Minibinder mutations against a bacterial GAF domain-containing protein

The starting design is a 73-residue minibinder that lays two helices against a bacterial GAF domain-containing protein. All structures and outcomes here come from computational prediction, and real binding may differ.

Target: MAEELTFISGSKEEQYLSLLPQVRSLIEGEVDLVANLANVAAALKEAFDFFWVGFYLVKQDQLVLGPFQGPVACTRIRKGKGVCGTAWQEGATLLVPDVEVFPGHIACSSLSRSEIVVPLIKDGEVWGVLDIDSDLLNFFDETDRKYLEEMCGYLSK

Starting design: QSLRELFLEFRREIMQRAEEELAKAKDSEERIEILENVNKMFEALYEIFAAALRRRARRRRRGRRSGRSRRRR

Binder helix 1 follows the target's N-terminal loop, with Arg4 paired to target Glu3, Met15 against Thr6 and Gln22, and Leu22 against Ile8. Helix 2 runs along the target helix spanning Glu13 to Leu26, touching it through Arg31, Ile32, Leu35, Asn39, Phe42 and Tyr46. Mutations are all in the binder, and each mutant is compared with the working design, the best one so far.

1. R4V/N39Y/E43A has far lower predicted affinity than the starting design and is dropped. Binder Arg4 forms a salt bridge with target Glu3, Asn39 hydrogen-bonds to the Leu17 backbone beside Pro21, and Glu43 grazes Arg24. The mutant removes two charges and adds a bulky ring, but it has no reliable pose, and no single mutation can be blamed.

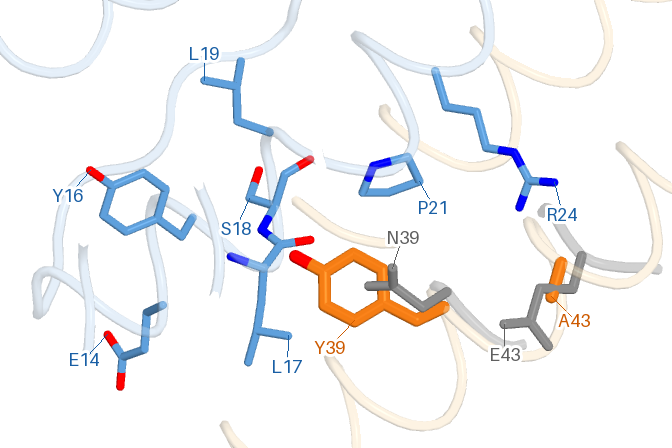
N39Y and E43A, overlaid on the earlier pose near target Leu17, Pro21 and Arg24, with old side chains gray, new ones orange and target residues blue. In every panel, a dashed line is a polar contact in that particular model; only those that persist from model to model count as bonds in the text.

2. L22M/L35V is far inferior by the score, and the model cannot place it with confidence. Binder Leu22 and Leu35 both rest on target Ile8, and Leu35 also reaches Glu14, Leu17 and Ser18. A shorter valine and a more flexible methionine may loosen this shared hydrophobic patch.

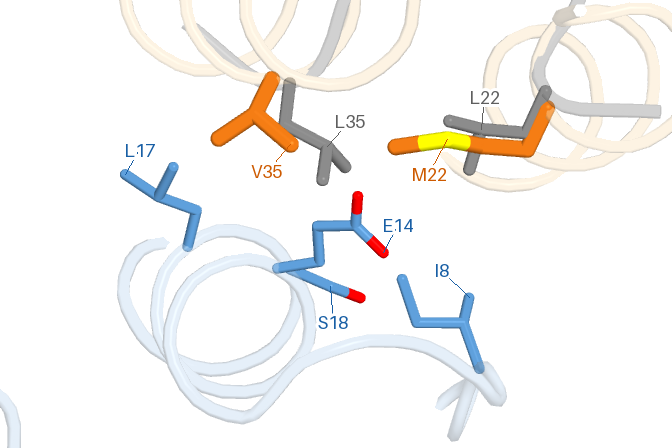
L22M and L35V, overlaid on the earlier pose beside target Ile8, Glu14, Leu17 and Ser18.

3. With E19G/R31V, predicted affinity is much lower and the pose is uncertain. In the working design, Glu19 lies against target Thr6, while Arg31 pairs with Glu14 and hydrogen-bonds to the Ser9 backbone. Valine can make neither polar link, and glycine tends to destabilize helices, so either mutation could contribute.

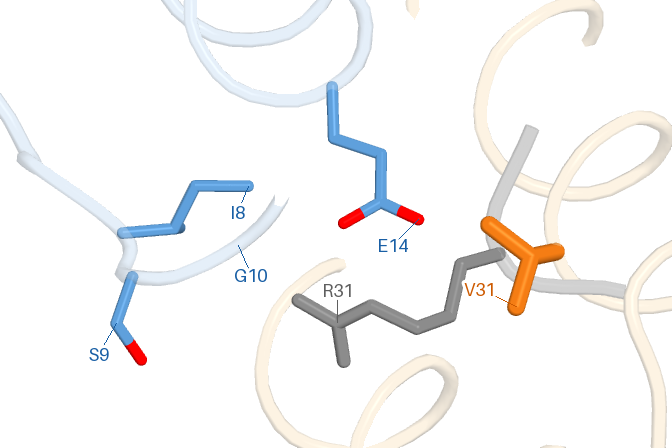
R31V, overlaid on the earlier pose near target Ser9 and Glu14.

4. R4K scores about level with the working design and is not kept. The salt bridge from binder Arg4 to target Glu3 gives way to a lysine that only brushes Glu3 and Gly29. That bridge apparently adds little at this stage, at least while the position stays positive.

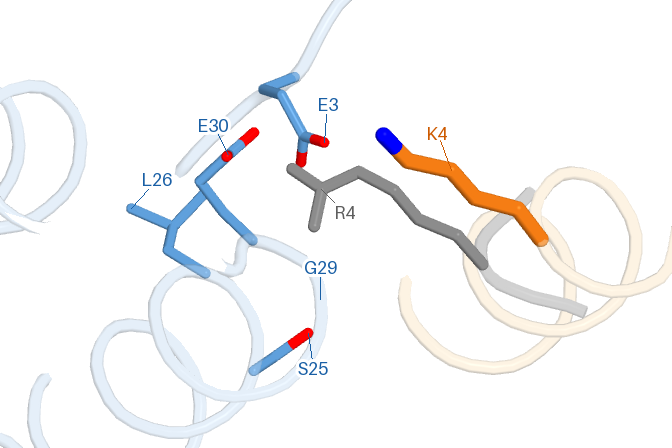
R4K near target Glu3 and Gly29.

5. F7R is superior by the score and becomes the working design. Binder Phe7 simply leans on target Ser25, whereas arginine hydrogen-bonds to it, which probably suits a small hydroxyl side chain better. Elsewhere, binder Phe42 gains contact with Ser25, and Asn39 loses its bond to the Leu17 backbone.

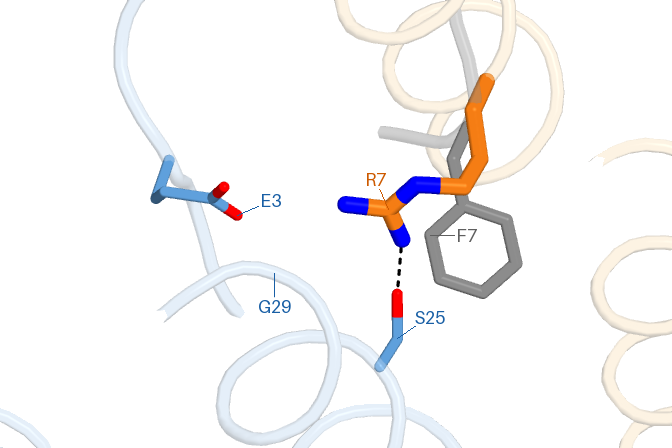
F7R with target Glu3, Ser25 and Gly29.

6. Predicted affinity is far lower for M15Q, which yields no dependable pose. Binder Met15 sits against target Thr6 and Gln22, spanning the N-terminal loop and the helix. Glutamine is similar in length but ends in a polar amide, suggesting that methionine's nonpolar character matters here.

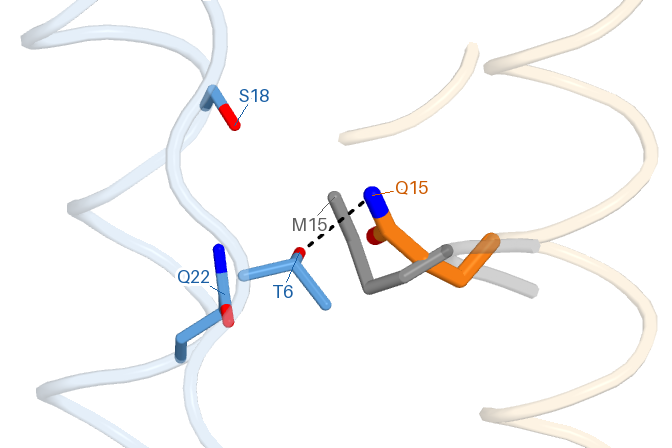
M15Q beside target Thr6, Ser18 and Gln22.

7. A18E/F42V proves markedly inferior by the score. Binder Ala18 has no steady target contact, and glutamate there only skims Ser18. Phe42 covers target Pro21, Gln22 and Ser25, of which valine keeps just Pro21. Helix 2 gains contacts with Leu17 and Ser25, but helix 1 loses its links from Arg4 to Glu3, Arg7 to Ser25 and Met15 to Thr6. This mutant alone cannot separate the two mutations.

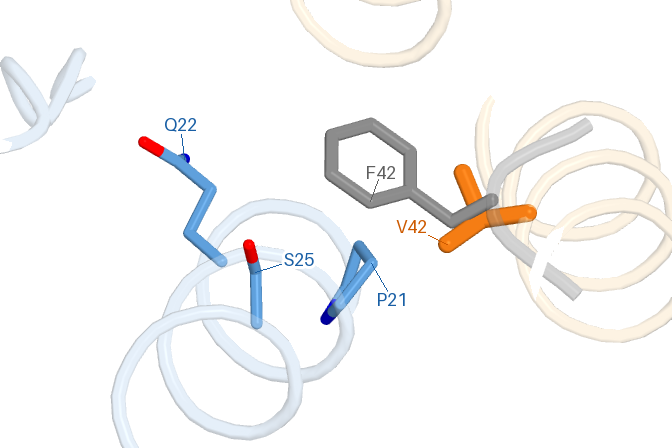
F42V with target Pro21, Gln22 and Ser25.

8. R70E leaves predicted affinity essentially unchanged and is set aside. The position lies in binder helix 3, where neither residue makes steady contact with the target. The bridge from binder Arg4 to target Glu3 disappears, again at little apparent cost.

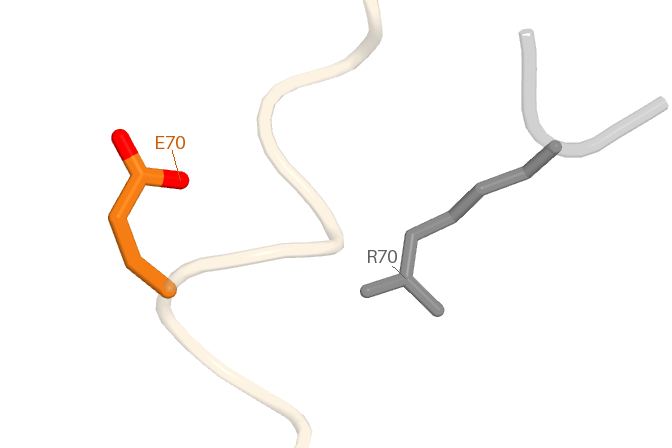
R70E, with the old binder overlaid on the new pose and no target residue close enough to draw.

9. E19K/A50R roughly ties with the working design, which stays in place. Binder Lys19 lies against target Thr6 as glutamate does, so this contact seems to accept either charge. Arg50, like the alanine it replaces, finds no steady partner. New contacts from binder Glu5 and Leu8 to target Met1 bring no net gain.

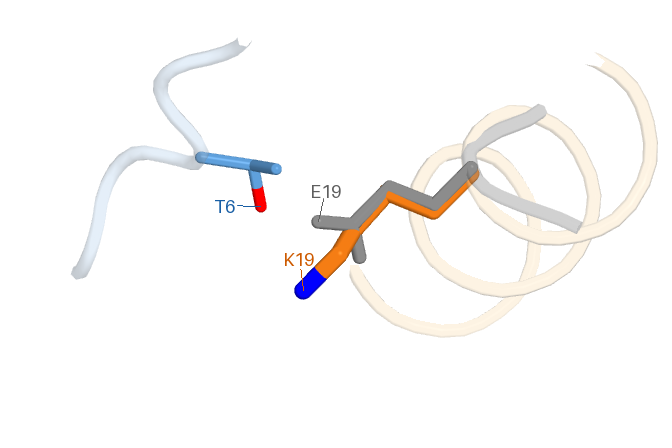
E19K beside target Thr6.

10. N39E/F42V/Y46I gives higher predicted affinity, and all three mutations are carried forward. Binder Glu39 sits more closely on target Pro21 than asparagine does, although it comes near the like charge of Glu150. Val42 keeps Pro21 and gives up Gln22 and Ser25. Ile46 touches both Arg24 and Glu28, where tyrosine in the working design reaches only Glu28.

On helix 1, Arg4 gains hydrogen bonds to the backbone of target Leu26 and Glu28 and a contact with Gly29, while Arg11 loses a salt bridge with Glu3. Replacing two aromatic rings with smaller side chains may let the helices settle differently, but the credit belongs to the set. Val42 is evidently acceptable in this combination.

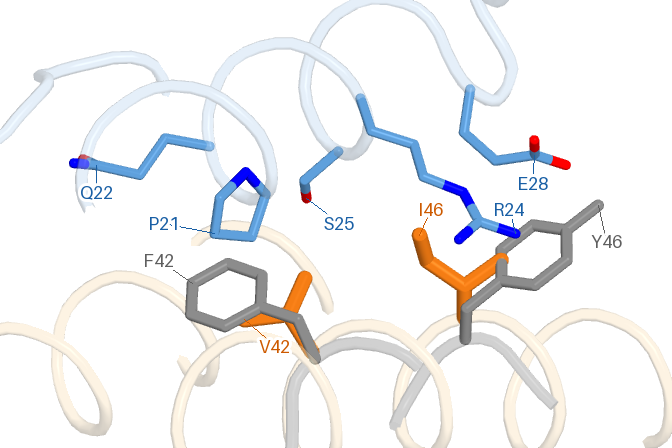
F42V and Y46I along target Pro21, Gln22, Arg24, Ser25 and Glu28.

11. M15K is inferior by the score, and by a wide margin. The binder adopts a different pose, with Lys15 against target Val101 instead of Thr6 and Gln22. The original site probably cannot accommodate a charge where methionine sits.

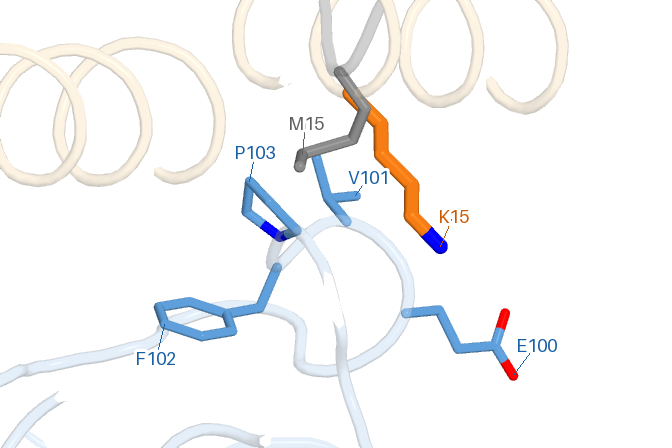
M15K near target Glu100, Val101, Phe102 and Pro103, with the old binder overlaid on the new pose.

12. For R12Q, predicted affinity is lower, so arginine stays. In the working design, Arg12 hydrogen-bonds to the backbone of target Met1, lies along Met1 and Ala2, and pairs with Glu4. The shorter, neutral glutamine merely grazes Glu3 and Glu4. Binder Arg4 also loses its backbone bonds and Arg7 its bond to Ser25, and new contacts from Ile32 and Ile46 do not compensate. Arg12 seems to help hold this end of helix 1 against the acidic loop.

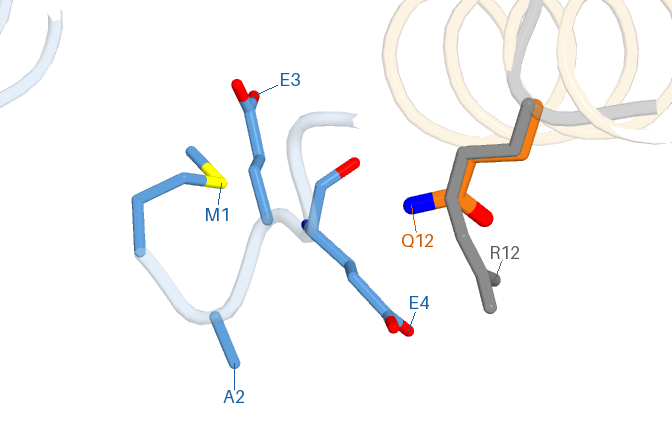
R12Q beside target Met1, Ala2, Glu3 and Glu4.

13. M15S has much lower predicted affinity and no convincing pose. Serine is likely too short and polar to fill the space between target Thr6 and Gln22. Small, amide-bearing and charged replacements have now all fared badly, which points to a need for nonpolar bulk.

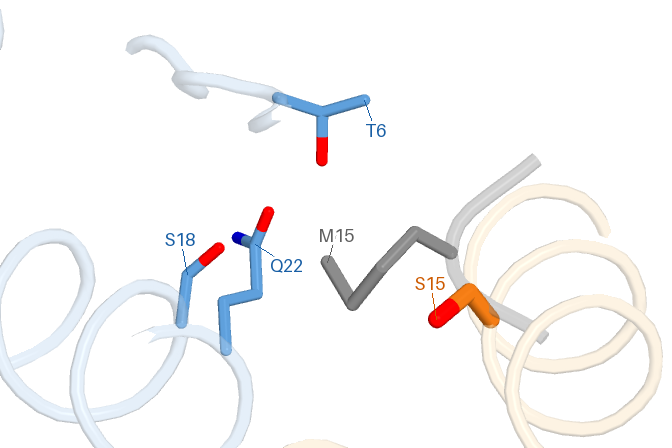
M15S with target Thr6, Ser18 and Gln22.

14. By the score, L8K/E19H/I46F is far inferior, and its placement is unresolved. Binder Leu8 nestles among target Ala2, Glu3, Ser25 and Leu26, Glu19 touches Thr6, and Ile46 lies on Arg24 and Glu28. A charge in the leucine's enclosed position could be costly, as could a ring back at position 46, but neither is tested alone.

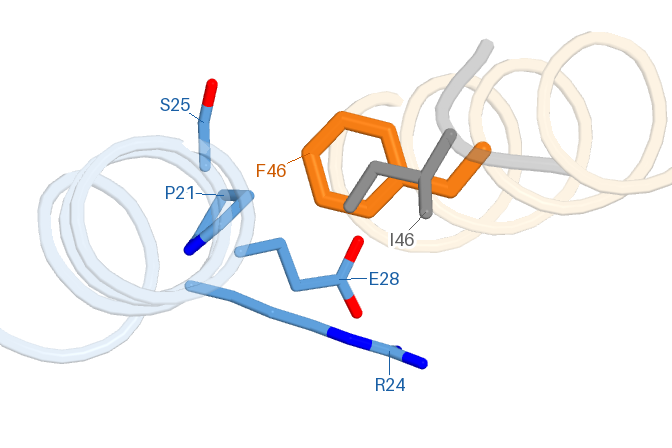
I46F near target Pro21, Arg24, Ser25 and Glu28.

15. Predicted affinity is higher with E43D/A50R, which becomes the working design. Binder Asp43 keeps the salt bridge that Glu43 makes with target Arg24, though it no longer packs against that residue. Arg50 reaches target Glu28 and forms a salt bridge where alanine has no steady contact. Ile46 gains Ser25, and Glu39 slips off Pro21. The added charge pair is a plausible source of the gain, but Arg50 finds no partner in mutant 9, so its value may depend on Asp43 or the other changes to helix 2.

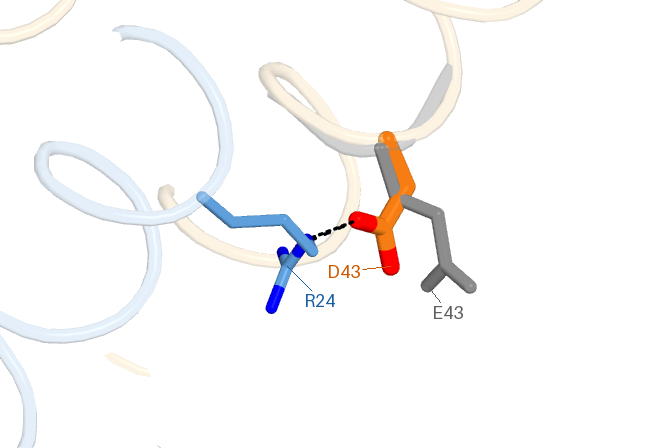
E43D beside target Arg24.

16. A18E comes out far inferior by the score, with no trustworthy pose. Binder Ala18 has no steady target contact, so lost contacts do not explain this. A larger, charged residue may crowd the interface or disturb the binder's own packing. The result suggests that A18E also contributes to the drop in mutant 7.

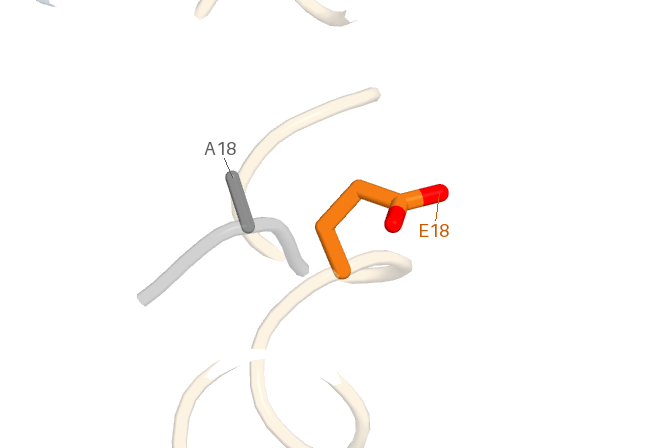
A18E, overlaid on the earlier pose with no target residue close enough to draw.

The best design overall is mutant 15, carrying F7R/N39E/F42V/E43D/Y46I/A50R. Its modelled interface is confident, and its predicted affinity is far higher than that of the starting design.

Final design: QSLRELRLEFRREIMQRAEEELAKAKDSEERIEILENVEKMVDALIEIFRAALRRRARRRRRGRRSGRSRRRR

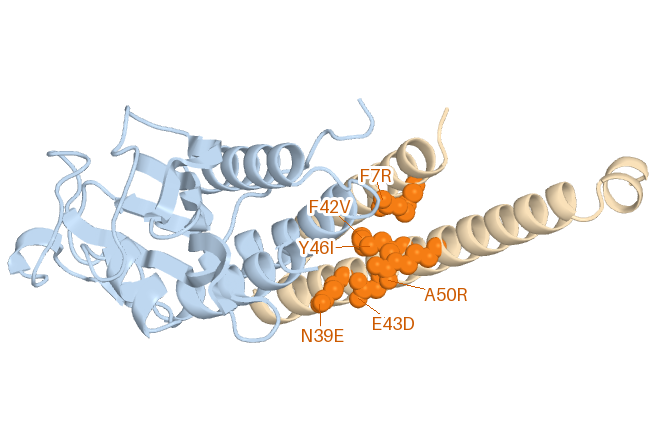
The whole final complex, with the target pale blue, the binder pale orange and side chains that differ from the start as orange spheres.

Against this target, the predictions favor a helix 1 that combines arginines with nonpolar anchors. Binder Arg4, Arg7, Arg11 and Arg12 bond to the target's acidic N-terminal loop and to the stretch from Gln22 to Glu28, often through its backbone. Single mutations support arginine at positions 7 and 12 and, most strongly, methionine at 15. Leu8 and Leu22 add hydrophobic packing.

On helix 2, the favored pattern is Arg31 opposite target Glu14, Ile32 and Leu35 over Leu17, compact Val42 and Ile46 along Pro21 to Glu28, and complementary charges from Asp43 to Arg24 and Arg50 to Glu28. The evidence for these comes from contacts and combined mutations, so it is less certain for any one residue. The predictions argue against polar or charged residues at binder position 15, glutamate at 18 and loss of the arginine at 12, while charge reversals at 19 and 70 appear to matter little.